# Substitutions in a nanobody against a Burkholderiales transglycosylase SLT domain protein

A tyrosine on one of the target's helices lay at the heart of the modelled site, its ring available for packing and its hydroxyl for hydrogen bonding. The target was a transglycosylase SLT domain-containing protein from Burkholderiales, and the binder was a nanobody.

Target sequence: MTRRARSVFRAGALGAMLLLATVTSRAMCFEAAGQRYGVSPLLLRAVARQESNLNPRASHRNADGSTDIGLMQINSSWVPTLARYGVHAHDLWDPCANAMVGAWILASNFRRMGDTAMALGAYNAQDPQKRLAYARQVLRHYARLKAEEEIALGAAAPSLNPTPTPARRR

Starting nanobody: EVQLVESGGGLVQAGGSLRLSCAASGSISSRIDMRWYRQAPGKQRELVASIDILDDTDYVDSVKGRFTISRDNAENTLYLQMNSLKPEDTAVYYCWDHSSFTSDESYWGQGTQVTVSS

Modelled complex:
């Protein structure tokens, strides 16, 4: 199967968690990952939307035989490196671990290349035009998520009269 | 960390034009998106226009074709060109700077009054 990297052989564990859904639920950890690696949590969510539509079970097989795994589509070529930090291939199906790895990769790109659309695009592609196309798609998700967040918080802006305080984001 | 100062507001006759400026205290080249909002007396603040780091723009329907958002990264300044002004455009206009790829903190300007007389 060209798009399946991993079966749901852990269905027993996930099934047990679903049967006990009132006890635990899986989190995507965008806030924790962003705080840990210095990347915008909302940007992480926008990348995950672009990569998998927030589906932690997504997989995609590449032409070179590697597989993109989970929520942020982590390429399987990272697995040997991740193993040195206690992160193994099966962990990439967990949305929180996947988001942590994705944030780490993005943070590395920004450190190397600056806070640029090109650095964001490097998450997906080597070709500069493909990098910019990818960045544009992620930024559309980002803008939508930001607008939704502002509506949900009821935050529009400071009032007309008082000296405004800087706006804060989660 | 970032200060935003709006200017260019004032009193103008219906059908006239104004250009608003928003000067940032630091570089805007890495900002994910920047926006203009407006708030009329007794109304909620509403989005007017946005421009992202790739210069893709968006507008509320009521200003499309009349208003143009732009930015100058060399001058660290965001602009709103407002043409064919209507009394309904009367409001305090606010510049808003969204965070970088590494932080979600946002900043507001103090606002500039635009008054369109009929």

Nothing was measured in a laboratory; every structure and outcome was computed. Each variant was compared with the parent sequence, the best design up to that point. Numbering is sequential along each chain, not an antibody scheme. Substituted residues belong to the binder, and their contact partners to the target.

## Ile53Gln + Tyr107His

Ile53 in CDR2 grazed Asp115, Ala117 and Leu139, while Tyr107 in CDR3 had no steady partner. Engagement of the target was predicted to persist essentially unchanged, so the parent stayed. Gln53 hydrogen-bonded to the backbone of Asp115 and Ala117, and His107 remained uninvolved. The new bonds may merely have replaced bonds to water.

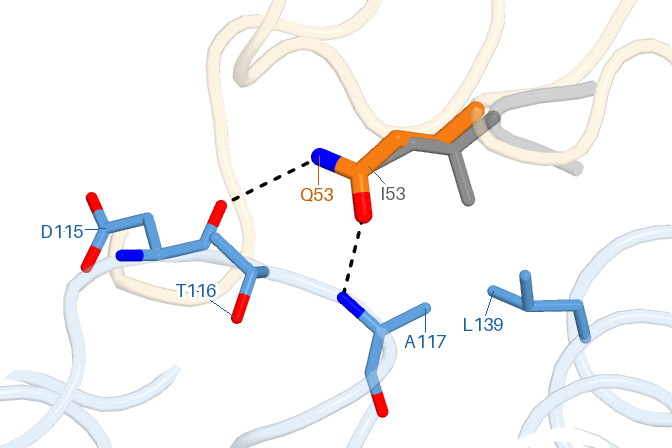
Ile53Gln near target Asp115, Thr116, Ala117 and Leu139, with the old side chain gray, the new one orange and target residues blue. Here and below, any dashes link polar atoms that lie close in one sampled model; the text goes by what most predictions agree on, which may be fewer bonds.

## Trp96Glu

Trp96 in CDR3 packed against Lys146. Predicted binding after the substitution improved greatly, and the variant became the parent. Glu96 sat near the like-charged Glu150, which hardly explains a gain. Losing the bulky ring perhaps let the nanobody resettle: the pose shifted, bringing binder Ser99 against target Tyr142 and binder Asp104 against target Leu42.

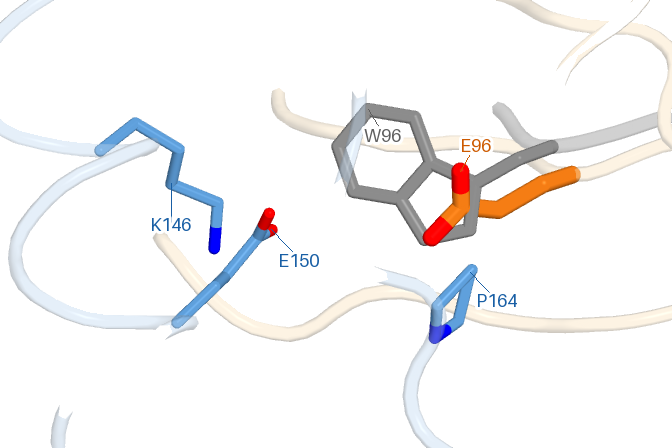
Trp96Glu with target Lys146 and Glu150.

## Leu54Val + His98Glu + Asp104Leu

Leu54 in CDR2 lay against Ala117, Arg136 and Leu139. In CDR3, His98 touched Lys146 and Glu150, and Asp104 hydrogen-bonded to Ser40, Tyr142 and the Leu42 backbone. Modelled engagement fell relative to the parent, which was retained. Val54 lost Ala117, Glu98 formed a salt bridge with Lys146, and Leu104 only packed on Ser40 and Pro41. The lost aspartate bonds may have outweighed the new bridge.

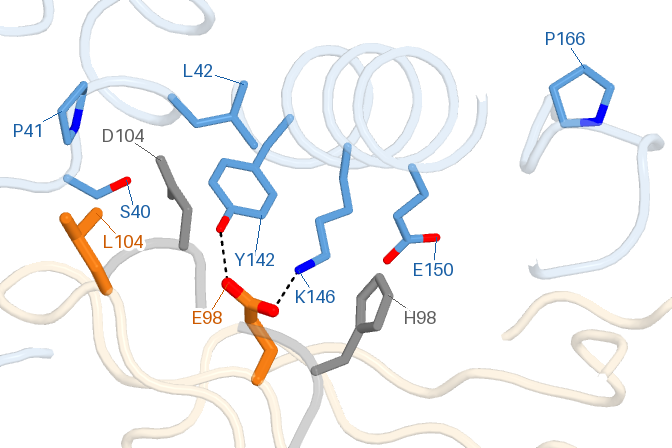
Asp104Leu and His98Glu with target Ser40, Pro41, Leu42, Tyr142, Lys146 and Glu150.

## Asp52Thr + Ser103Thr

Asp52 in CDR2 had no steady partner, and Ser103 in CDR3 brushed Ser40 and Tyr142. Predicted engagement intensified, and both substitutions were carried forward. The pose shifted, but neither threonine gained a clear contact in this comparison, leaving the improvement unexplained.

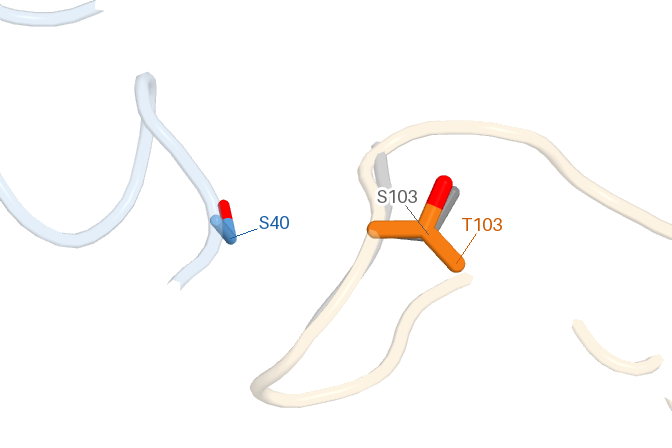
Ser103Thr beside target Ser40.

## Asp33Leu + His98Ser + Ser106Thr

Asp33 in CDR1 and Ser106 in CDR3 made no lasting contact, while His98 rested on Lys146. Binding was predicted to improve, making this the new parent. Leu33 packed on Tyr142, Ala143 and Lys146, Ser98 still touched Lys146, and Thr106 hydrogen-bonded to it. Covering a largely nonpolar helix face with leucine plausibly helped, though the three effects could not be separated.

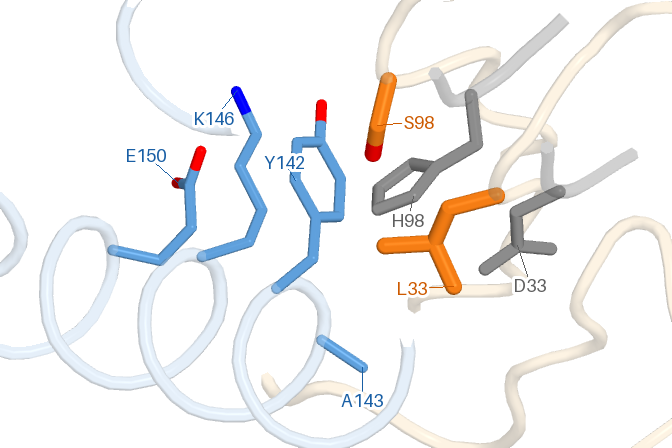
His98Ser and Asp33Leu with target Tyr142, Ala143, Lys146 and Glu150.

## Leu33Lys

Leu33 covered Tyr142, Ala143 and Lys146. The computed effect on engagement was a large drop, and leucine stayed. Lys33 found no steady partner, and the pose shifted. A positive charge probably suited neither the nonpolar patch nor the neighbouring target lysine.

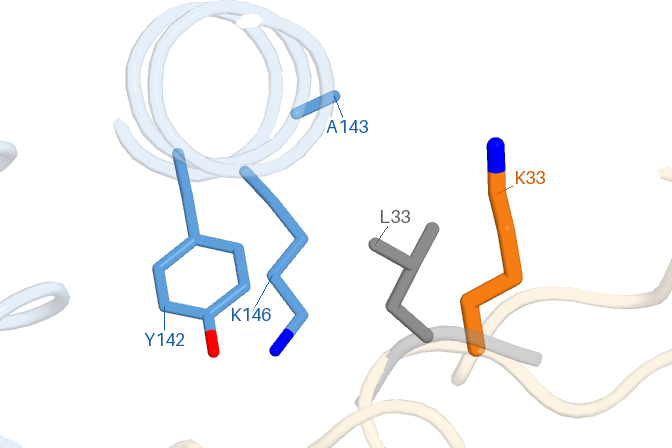
Leu33Lys with target Tyr142, Ala143 and Lys146.

## Thr52Ile + Asp104Arg

Thr52 by now touched Leu139, and Asp104 bonded to Ser40 and the Leu42 backbone. Predicted engagement waned sharply, so neither substitution was kept. Ile52 still touched Leu139, but Arg104 turned to salt bridges with Glu31 and Glu149. These apparently could not replace a short carboxylate, which is well suited to accepting backbone hydrogen bonds at the start of a helix.

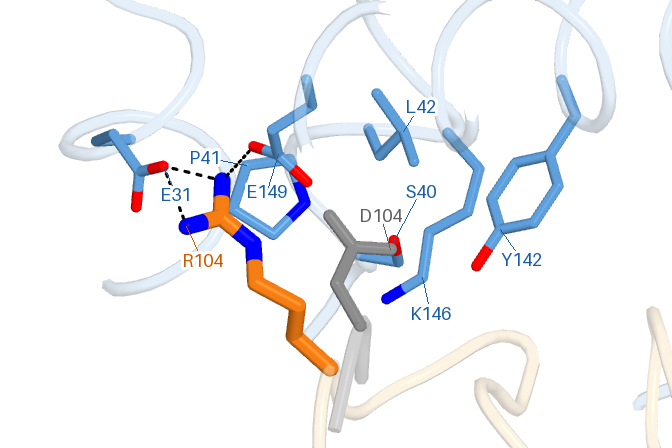
Asp104Arg with target Glu31, Ser40, Leu42 and Glu149.

## Ile32Tyr

Ile32 in CDR1 packed against Leu139 and Tyr142. Modelled binding was much reduced, and the parent stood. Tyr32 kept Leu139 but traded Tyr142 for Leu43, while binder Phe101 lost target Leu120. The larger ring may have crowded the pocket that held the phenylalanine.

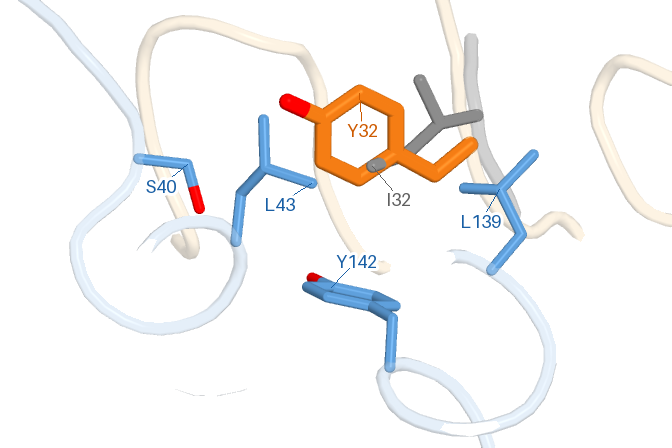
Ile32Tyr with target Leu43, Leu139 and Tyr142.

## Ser30Phe + Ser98Leu + Asp104Leu

Ser30 in CDR1 skimmed Asp115, Ser98 touched Lys146, and Asp104 held Ser40 and Leu42. Predicted engagement fell far below that of the parent, and the variant was dropped. Phe30 and Leu98 found no new partners, Leu104 again made no hydrogen bonds, and binder Thr106 lost its bond to target Lys146. These polar losses were a likely cause.

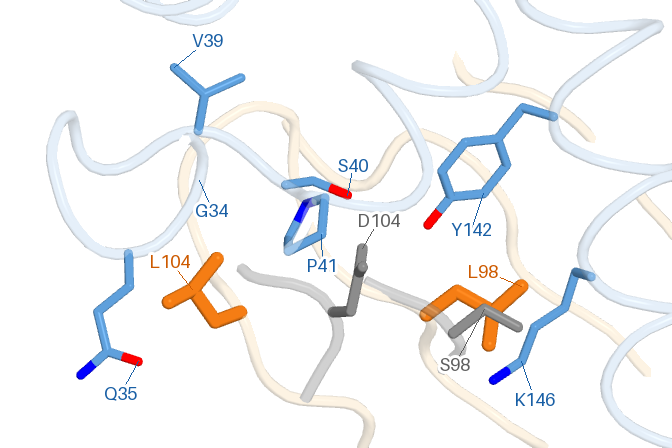
Asp104Leu and Ser98Leu with target Ser40, Pro41, Tyr142 and Lys146.

## Leu33Val + Asp104Glu

Leu33 spanned Tyr142, Ala143 and Lys146, and Asp104 bonded to Ser40 and Leu42. Engagement was predicted to weaken greatly, leaving the parent in place. Val33 fell short of Lys146. Glu104 kept the Ser40 bond but lost Leu42 and approached the like-charged Glu149. Side-chain length seemed to matter at one or both positions.

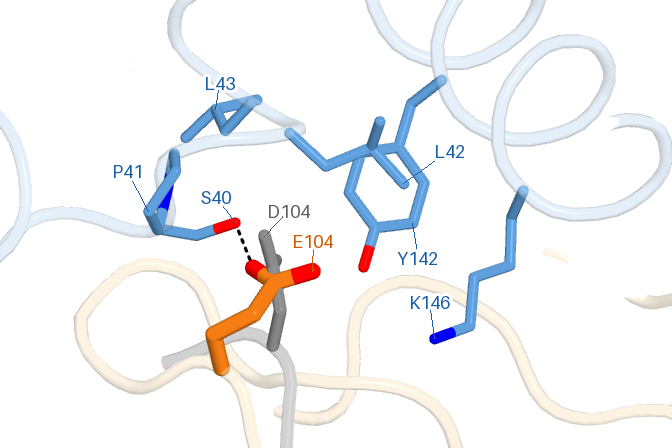
Asp104Glu with target Ser40, Pro41 and Leu42.

## Asp56Gln

Asp56 in CDR2 formed a salt bridge with Arg136. Predicted binding was about the same afterwards, and aspartate was retained. Gln56 packed on that arginine and hydrogen-bonded to its backbone, suggesting that a neutral polar contact could stand in for the charge pair.

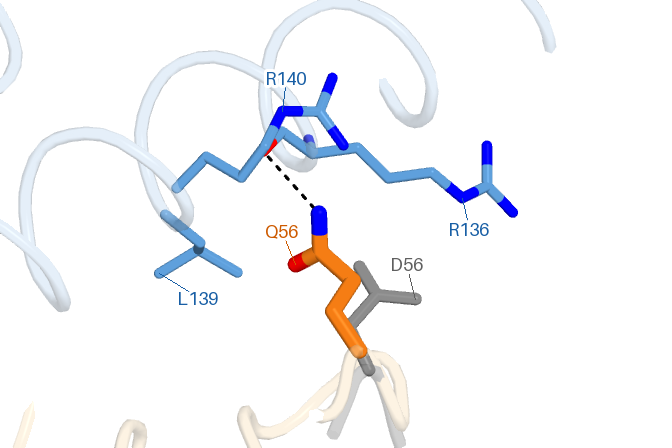
Asp56Gln with target Arg136, Leu139 and Arg140.

## Ser99Pro + Thr102Leu

In CDR3, Ser99 hydrogen-bonded to Tyr142, and Thr102 lightly touched Gly38, Val39, Ser40 and Asp115. Computed engagement rose above that of the parent, and both substitutions were adopted. Pro99 only grazed Asp115, but Leu102 packed on Phe110 and Asp115 and paired its backbone with that of Ser40. Binder Ser100 and Phe101 also gained bonds to target Asp115. Proline may have stiffened the loop while leucine added nonpolar cover.

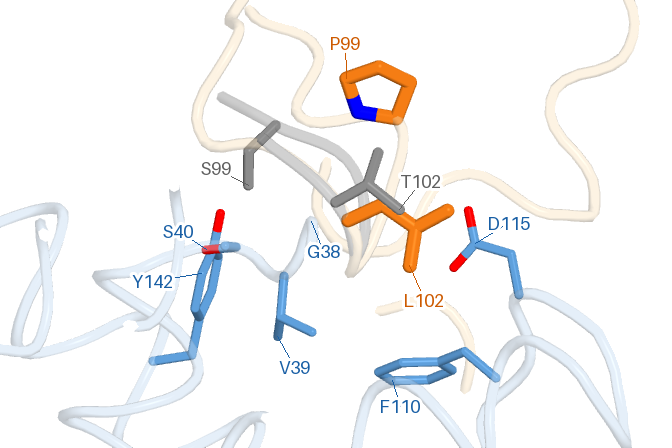
Thr102Leu and Ser99Pro with target Ser40, Phe110, Asp115 and Tyr142.

## Arg35Lys + Ile53Trp + Glu96Leu

Arg35 in CDR1 bonded to the Ala143 backbone and lay against Lys146. Ile53 grazed Ala117 and Leu139, and Glu96 sat near Glu150. Predicted engagement waned steeply, and the parent was kept. Lys35 exchanged the backbone bond for a salt bridge with Glu150, which Leu96 scarcely reached. Trp53 packed on Thr116 and Ala117, while binder Phe101 lost Ala117. Either the missing arginine or crowding by tryptophan could have been responsible.

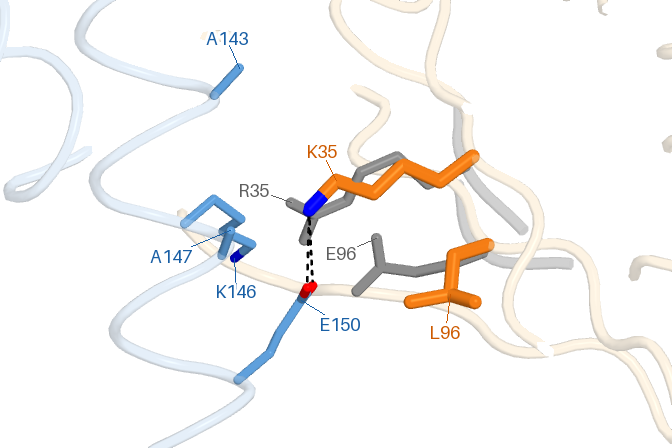
Arg35Lys and Glu96Leu with target Ala143, Lys146 and Glu150.

## Glu96Trp + Thr106Ser

Glu96 lay near Glu150, and Thr106 packed on and bonded to Lys146. Binding was predicted to decline, so both parent residues stayed. Trp96 returned to Lys146, Ser106 hardly met it, and binder Ser100 and Phe101 lost their bonds to target Asp115. This fitted the earlier sign that tryptophan at 96 hindered seating, though Ser106 may have contributed.

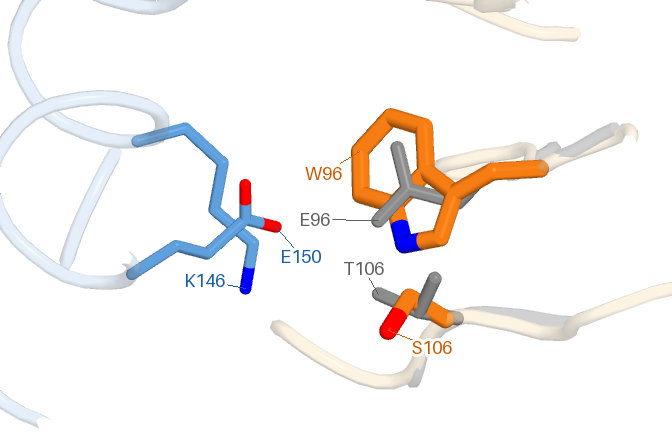
Glu96Trp and Thr106Ser with target Lys146 and Glu150.

## Arg35Lys + Asp56Tyr

Arg35 held the Ala143 backbone, and Asp56 paired with Arg136. Modelled engagement was far below that of the parent, which remained. Lys35 again turned to Glu150, and Tyr56 left Arg136 to pack on Arg140. Both original polar contacts were gone, and either loss might explain the result.

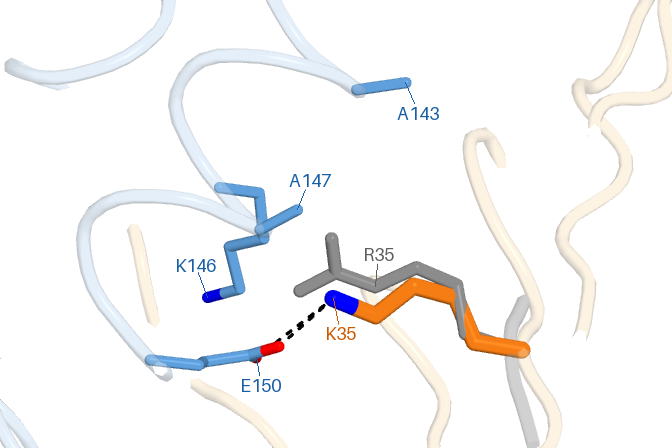
Arg35Lys with target Ala143, Lys146 and Glu150.

## The final design

The best design carried Asp33Leu + Asp52Thr + Trp96Glu + His98Ser + Ser99Pro + Thr102Leu + Ser103Thr + Ser106Thr. It was predicted to bind far better than the starting nanobody, with a confidently modelled interface.

Final sequence: EVQLVESGGGLVQAGGSLRLSCAASGSISSRILMRWYRQAPGKQRELVASITILDDTDYVDSVKGRFTISRDNAENTLYLQMNSLKPEDTAVYYCEDSPSFLTDETYWGQGTQVTVSS

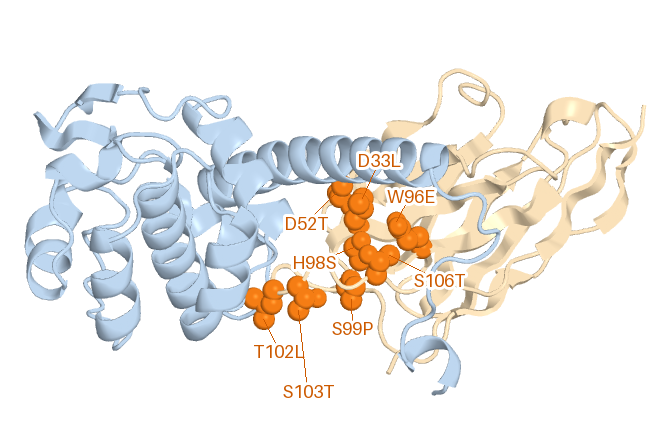
The final complex, with the target pale blue, the binder pale orange and side chains that differ from the start as orange spheres.

## What this target wants from a binder

The predictions favored a nonpolar core. Binder Phe101, never substituted, sat among target Leu43, Phe110, Ala117, Leu120 and Leu139, with binder Leu102 alongside. Binder Ile32 and Leu33 covered target Tyr142, and binder Leu54 lay against target Ala117 and Leu139.

Around that core they favored well-placed polar groups: aspartate at binder position 104 for target Ser40 and Leu42, arginine at 35 for the Ala143 backbone, serine at 98 and threonine at 106 for Lys146, and aspartate or glutamine at 56 for Arg136. Every variant replacing Asp104 or Arg35 fared worse, although neither was changed alone.

The clearest things to avoid were tyrosine at binder position 32, lysine at 33 and tryptophan at 96, where glutamate was preferred. New salt bridges did not rescue the predicted binding of variants that gave up hydrogen bonds to the target's backbone.